The target is a type IV toxin-antitoxin system AbiEi family antitoxin from Alteromonadales.

Target sequence: MSLNLLLTEISKSNKAGGSVYDTAELAYMLGKTVDPTFTKFLSDAVKKGSLVRVCKGIYYSALTPPDLSNILLETAKKLRANVFSYISLESQLSHTGDISQIIMDRLTIMTKGRKANIETAFGVIEFVHTKKPLSKLEALVYFDPEIKMFRATTELAITDLKACRRNTHMLEYA

Starting binder sequence: MRRPVRYDYVEIFRRFKRRVERRARRAAASGSSEERAEVRLLERGVEQEFKSPFPYLAALRRER

Predicted complex (target, then binder):
Amino acid sequence: MSLNLLLTEISKSNKAGGSVYDTAELAYMLGKTVDPTFTKFLSDAVKKGSLVRVCKGIYYSALTPPDLSNILLETAKKLRANVFSYISLESQLSHTGDISQIIMDRLTIMTKGRKANIETAFGVIEFVHTKKPLSKLEALVYFDPEIKMFRATTELAITDLKACRRNTHMLEYA
Amino acid sequence: MRRPVRYDYVEIFRRFKRRVERRARRAAASGSSEERAEVRLLERGVEQEFKSPFPYLAALRRER
């Protein structure tokens, strides 16, 4: 296995819009299967400083790093690629200015997938499960083309806060 | 490039497209409102996310 070849393939993929990569994508870039030999190869590349591990199974090239301001979001999109998810709760309310706190080290996402707290060197990704049917969510989300991700409307983000029994004292008075 | 399997953005997008099509067929067959809403949301995301289905090839062209 060639580290130089992997870093070259990552660089090409980054120019095409990629940023972080899961273990399976990296294996595919080299025509390899995911096995203990391949995971050791990735671990050694992290140890050498050629790859950066964002969290378990998610990496980027240290040589050609992505825009780190978006790293939590790009990681979240990889971790829940198979289920509908949208940015909500404190992260969305901070984005819209409905709370005054700027939240840069935590990303809160409602998902039809499993809940999780994913700790990284760049902050925490919090996945919260929603039971709301997609037929109701459809009218309450919008697609943000800048980040290529669905976001809650302010109404939904506040409703999600209350449903999760979160502190609503941070809401700004208009 | 490695053989017999090489990195291929075209094949990645084909697999994703096939998955969307399978979900659409399932929604049509079942008729549930939830499944139909899922497909509509998936299509909204696909339409915006994959406007350029060949990002790897686009990167190669820019490097010349």
């Amino acid at each position: 296995m060639s580290l130089n070849l992997l870093l070259t393939e990552i660089s090409k993929s980054n120019k095409a819009g990629g940023s972080v990569y899961d273990t399976a994508e990296l294996a595919y870039m080299l025509g390899k299967t995911v096995d203990p030999t391949f995971t050791k190869f990735l671990s050694d590349a992290v140890k050498k400083g050629s790859l950066v591990r964002v969290c378990k199974g998610i990496y980027y090239s240290a040589l050609t790093p992505p825009d780190l301001s978006n790293i939590l979001l790009e990681t979240a999109k990889k971790l829940r690629a198979n289920v509908f998810s949208y940015i909500s709760l404190e992260s969305q309310l901070s984005h819209t200015g409905d709370i005054s706190q700027i939240i840069m080290d935590r990303l809160t996402i409602m998902t039809k997938g499993r809940k999780a707290n994913i700790e990284t060197a760049f902050g925490v990704i919090e996945f919260v499960h929603t039971k709301k049917p997609l037929s109701k969510l459809e009218a309450l989300v919008y697609f943000d083309p800048e980040i290529k991700m669905f976001r809650a409307t302010t109404e939904l983000a506040i409703t999600d806060l209350k449903a999760c029994r979160r502190n609503t004292h941070m809401l700004e008075y208009a | 490039m490695r053989r017999p399997v090489r990195y291929d953005y075209v094949e990645i997008f084909r697999r994703f497209k096939r998955r969307v099509e399978r979900r659409a067929r399932r929604a049509a067959a079942s008729g549930s409102s939830e499944e139909r809403a899922e497909v509509r949301l998936l299509e909204r995301g696909v339409e915006q996310e994959f406007k350029s289905p060949f990002p790897y090839l686009a990167a190669l062209r820019r490097e010349r």

All structures and binding effects here are computed, not measured, and may be mistaken.

## Step 1: D8V

Each step mutates the reference, the best binder so far. Initially this is the starting design, which cannot be placed reliably on the target. What does D8V in its first helix do?

Prediction: The mutation is predicted to diminish binding and is dropped. The variant's position is also uncertain, so contacts offer no explanation.

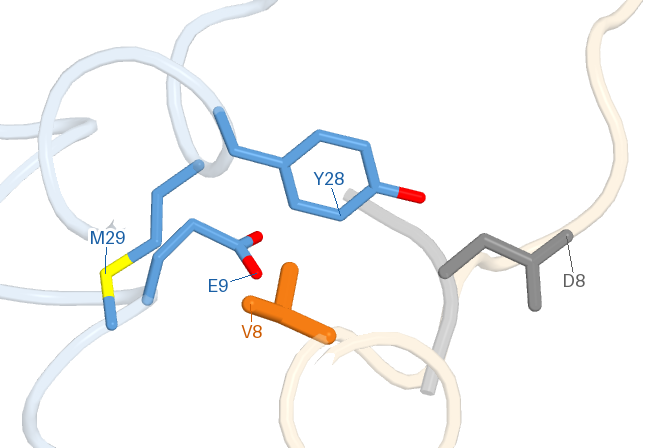
Binder mutation D8V near target E9, Y28 and M29, with the old side chain gray, the new one orange and target residues blue. Dashes in these pictures mark polar contacts in a single prediction; the discussion ignores those that don't recur across predictions.

## Step 2: G45I and Q48A

Both residues lie in the binder's second helix, with no dependable contacts. What follows from enlarging one and shrinking the other?

Prediction: Predicted affinity rises sharply, and this becomes the reference. The binder now docks, with I45 against target F150 and A48 against target F143. Nonpolar side chains plausibly suit these aromatic rings, though neither mutation can be credited alone.

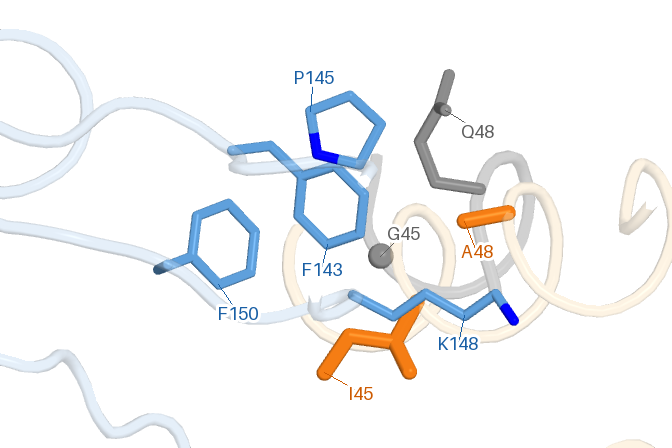
G45I and Q48A beside target F143, P145, K148 and F150.

## Step 3: Y9P

Binder Y9, in the first helix, rests on target S13, A16, G17 and G18 and makes a backbone hydrogen bond to S13. How does proline compare?

Prediction: The variant is predicted to bind far worse and is discarded. P9 keeps only A16, and the binder shifts, gaining contacts along its second helix but losing those with target E25, Y28 and N82. Proline probably covers too little surface and may distort the helix.

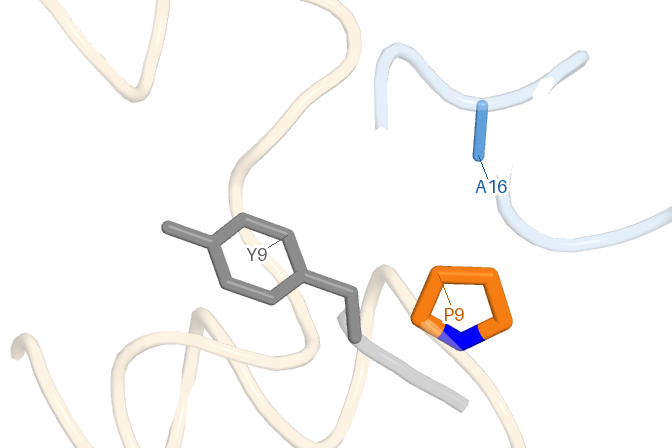
Y9P near target A16, with the old binder laid onto the new pose.

## Step 4: R15L

Binder R15, also in the first helix, lies against target Y28. What happens with leucine?

Prediction: Predicted affinity falls steeply, so R15 stays. Leucine still touches Y28, so the contacts leave the loss unexplained. Arginine's positive charge may suit the aromatic ring and nearby target E25.

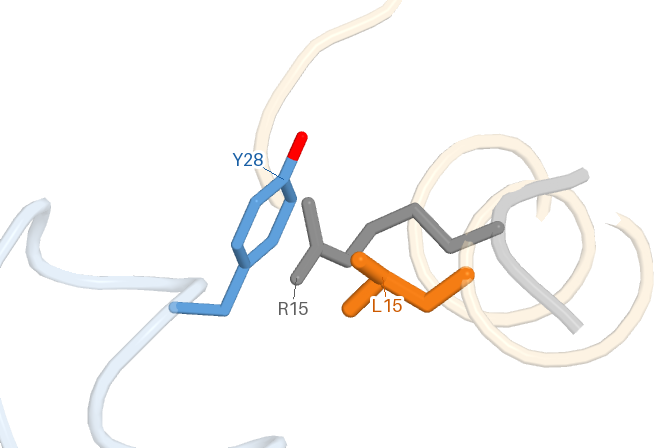
R15L beside target Y28.

## Step 5: F16E and L41D

Binder F16 grazes target A81 and N82, while binder L41 nestles against F84, E138 and F150. What do two acidic replacements do?

Prediction: Together they are predicted to diminish binding greatly, and both are dropped. No reliable pose remains. Aspartate seems ill suited to aromatic rings and a glutamate, but F16E may contribute too.

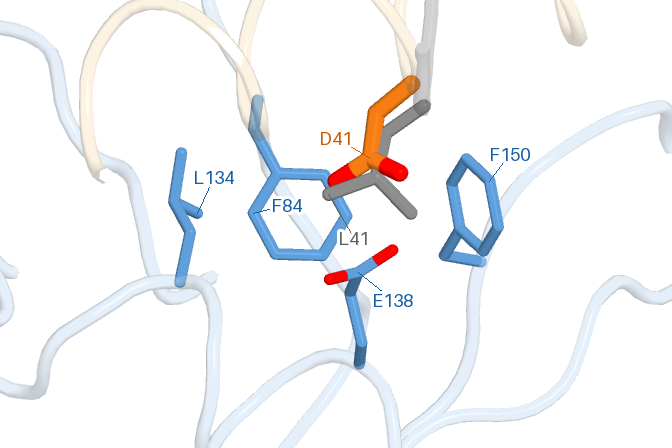
L41D among target F84, L134, E138 and F150, with the variant laid onto the earlier pose.

## Step 6: Y7R, Y9P and R15A

In the binder's first helix, Y7 touches target E9, Y28 and M29, Y9 covers the stretch around A16, and R15 meets Y28. What if all three change?

Prediction: This design is predicted to bind much worse, and the reference stands. The binder docks differently: R7 brushes target A24, P9 moves to A24, E25 and Y28, and A15 has no stable partner. Y9P, unfavorable alone, could account for much of this.

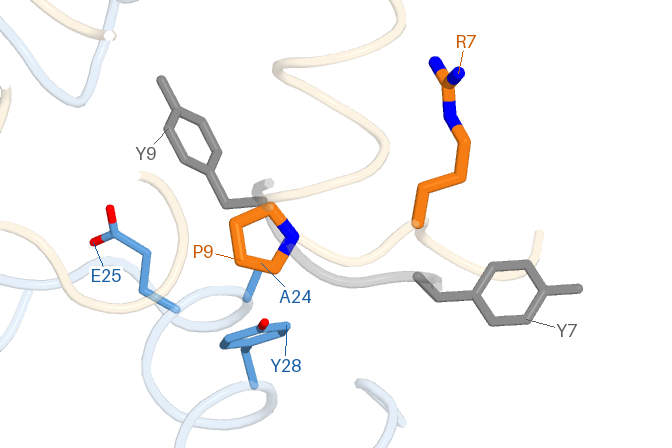
Y7R and Y9P near target A24, E25 and Y28, with the old binder laid onto the new pose.

## Step 7: E38V, I45V and L57A

In the binder's second helix, E38 contacts target V83, F84 and L134 and hydrogen-bonds to the F84 backbone. Binder I45 sits on F150, and L57 skims A16. How do smaller side chains fare?

Prediction: Predicted affinity falls a long way, and none is kept. The pose becomes uncertain. Valine cannot make glutamate's side-chain hydrogen bond, a possible cause alongside reduced packing.

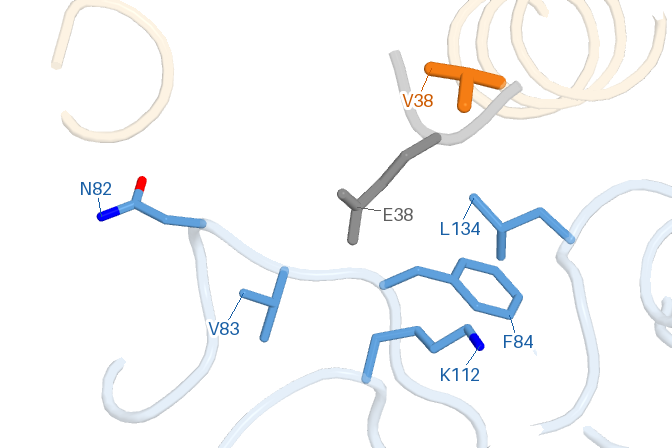
E38V near target N82, V83, F84, K112 and L134.

## Step 8: P53V

Binder P53, in the second helix, has no consistent target contact. What does valine change?

Prediction: It is predicted to boost binding and joins the reference. V53 only grazes target A16, while binder E49 loses its salt bridge to K148 and binder F54 leaves G17. The gain may instead come from a more regular helix without proline.

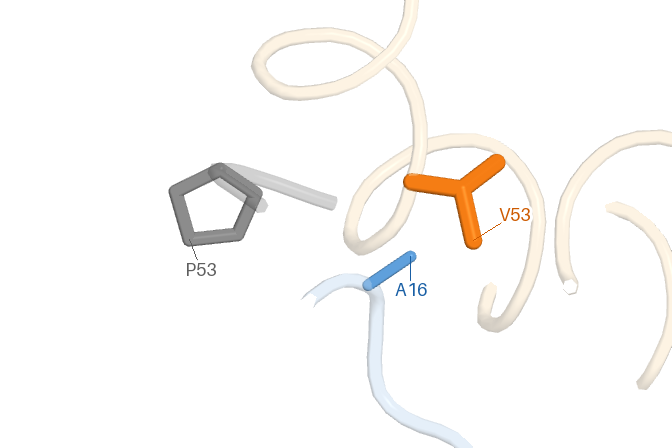
P53V near target A16, with the old binder laid onto the new pose.

## Step 9: Y7H, Y9K and L41A

Binder Y7 touches target M29, Y9 lies along S13 and A16 to G18, and L41 meets F84, E138 and F150. What is the effect of replacing all three?

Prediction: The variant is predicted to bind far worse and is set aside. It has no dependable placement, perhaps because both helices lose hydrophobic packing at once.

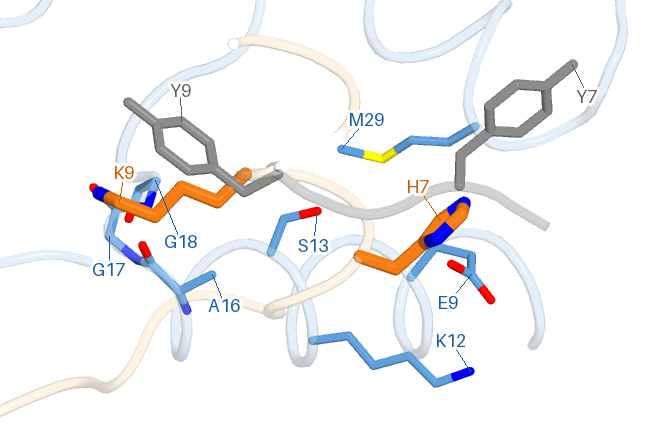
Y7H and Y9K near target E9, K12, S13, A16, G17, G18 and M29, with the variant laid onto the earlier pose.

## Step 10: E49F

Binder E49, in the second helix, lies against target K148. How does an aromatic ring do here?

Prediction: Predicted affinity falls markedly, so E49 remains. The binder no longer docks convincingly. A negative charge probably suits this lysine better than a bulky ring does.

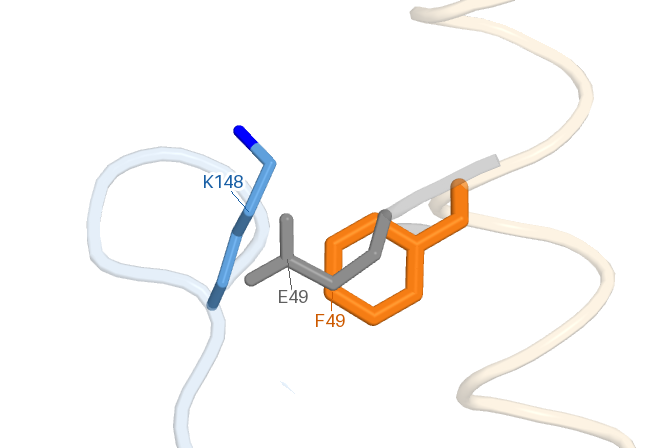
E49F beside target K148.

## Step 11: A37I

Binder A37, in the second helix, touches target L134. What does a larger nonpolar residue do?

Prediction: The design is predicted to bind better and becomes the reference. I37 reaches target L134, S135 and E138, apparently filling space that alanine leaves open. Elsewhere, binder S52 gains a hydrogen bond to K148, and L41 loses touch with E138.

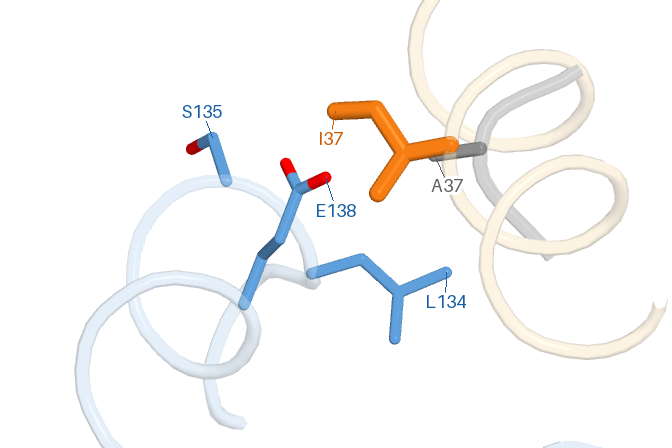
A37I beside target L134, S135 and E138.

## Step 12: V5E, R6Y and E21D

Binder V5, in a loop, and E21, in the first helix, have no lasting contacts. Binder R6 hydrogen-bonds to the target M29 backbone. What comes of changing all three?

Prediction: The combination is predicted to boost binding and is carried forward. E5 meets target K12, Y6 brushes A16, and D21 stays off the interface. Binder Y56 switches its hydrogen bond from the target K15 backbone to that of A16, while Y7 leaves A16 and Y9 loses its bond to S13. Charge attraction between E5 and K12 may help, but no mutation is tested alone.

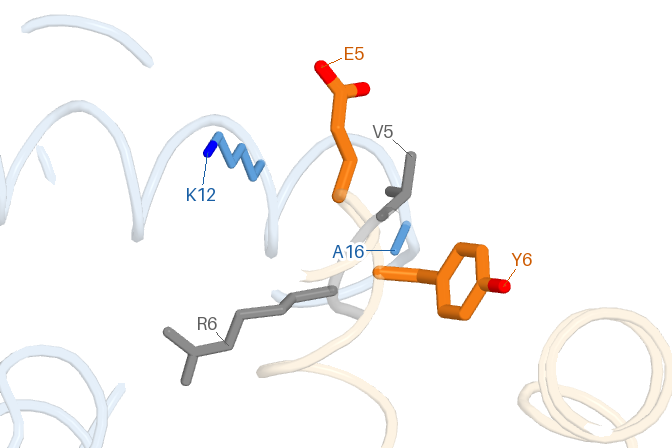
V5E and R6Y near target K12 and A16, with the old binder laid onto the new pose.

## Step 13: D8V

Binder D8 now touches target M29 and sits near the similarly charged target E9. What does valine do in this setting?

Prediction: Predicted affinity is about the same, and D8 stays. V8 contacts target S13 and M29. Removing the like charge brings no evident gain here or in step 1, suggesting that the repulsion matters little.

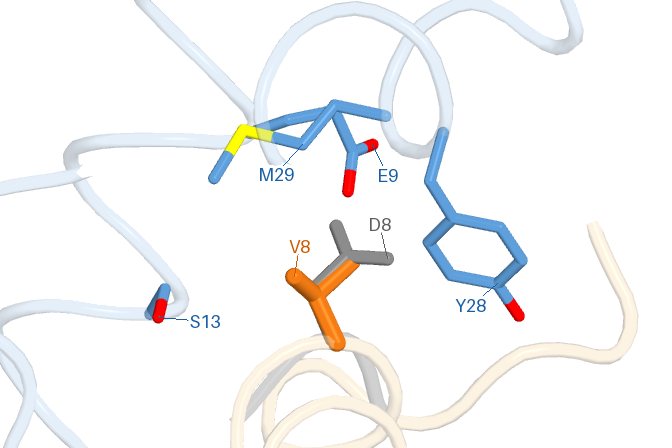
D8V near target E9, S13, Y28 and M29.

## Step 14: E5Y, R23L and E38V

Binder E5 contacts target K12, while binder R23 and E38 hydrogen-bond to the backbones of target N82 and F84, respectively. What happens without these charges?

Prediction: The mutations are predicted to diminish binding severely and are dropped. The pose turns unreliable, as in step 7, which shares E38V. Losing these bonds to the target loop is a likely, though unisolated, cause.

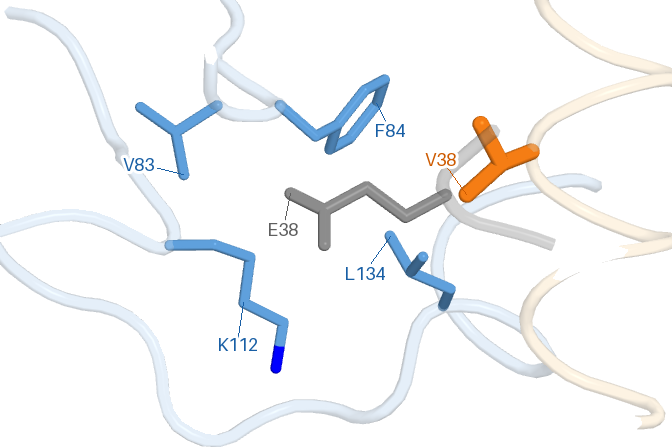
E38V near target V83, F84, K112 and L134.

## Step 15: Y9P, Y56V and E63A

Binder Y9 covers target A16 to G18, Y56 rests on A16 and hydrogen-bonds to its backbone, and E63 has no steady partner. How does this trio of mutations fare?

Prediction: It is predicted to bind much worse, leaving the reference unchanged. P9 touches target K12 instead, V56 keeps A16 without the hydrogen bond, and A63 remains free. Binder E49 and S52 lose their polar links to K148. Proline is again a likely contributor.

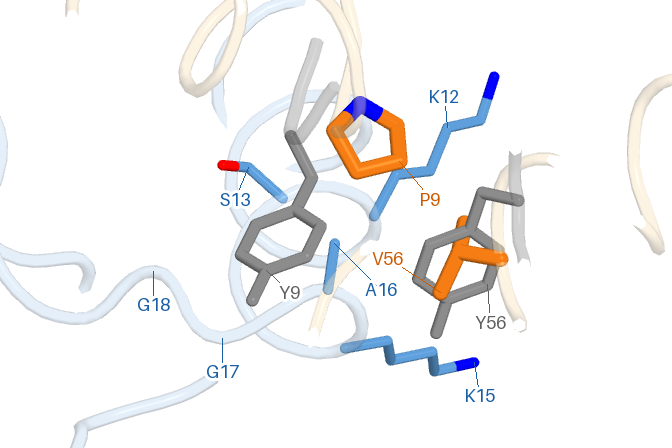
Y9P and Y56V near target K12, S13, K15, A16, G17 and G18.

## Step 16: S52G

Binder S52, in the second helix, hydrogen-bonds to target K148. What does glycine do?

Prediction: Predicted binding is essentially unchanged, and S52 is retained. G52 has no persistent contact, so the hydrogen bond appears dispensable.

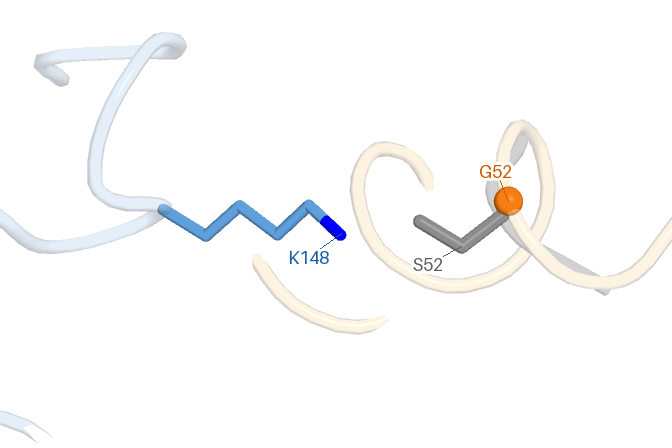
S52G beside target K148.

## What this target favors

The best design comes from step 12 and carries V5E, R6Y, E21D, A37I, G45I, Q48A and P53V. It has a confidently modelled interface and is predicted to bind far better than the start.

Final binder sequence: MRRPEYYDYVEIFRRFKRRVDRRARRAAASGSSEERIEVRLLERIVEAEFKSVFPYLAALRRER

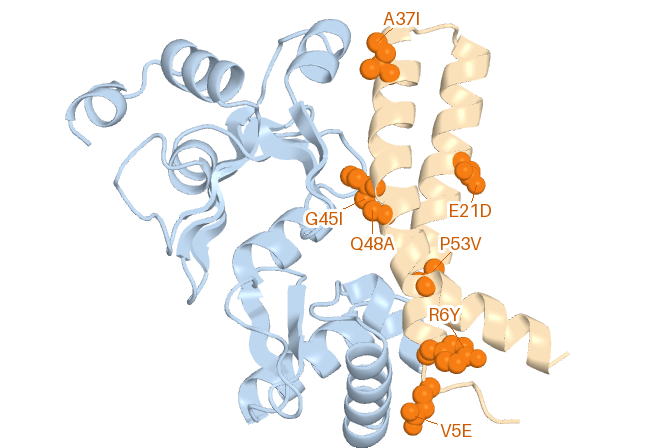
The final complex, with the target pale blue, the binder pale orange and side chains that differ from the start as orange spheres.

The predictions favor a nonpolar face on the binder's second helix: I37 against target L134, L41 against F84 and F150, I45 against F150, and a small A48 against F143. Charged binder residues flank it, with E34 pairing with target K112, R40 with E138, and E49 with K148. Binder R23 and E38 hydrogen-bond to the target backbone at N82 and F84, although their value is tested only in combinations.

In the first helix, the predictions favor tyrosine at binder position 9, over target A16 to G18, and arginine at 15, against target E25 and Y28. Binder positions 8 and 52 appear more tolerant.

The predictions argue against proline at binder positions 9 and 53, leucine at 15 and phenylalanine at 49. Less certainly, they also disfavor valine at 38 and a small or acidic residue at 41.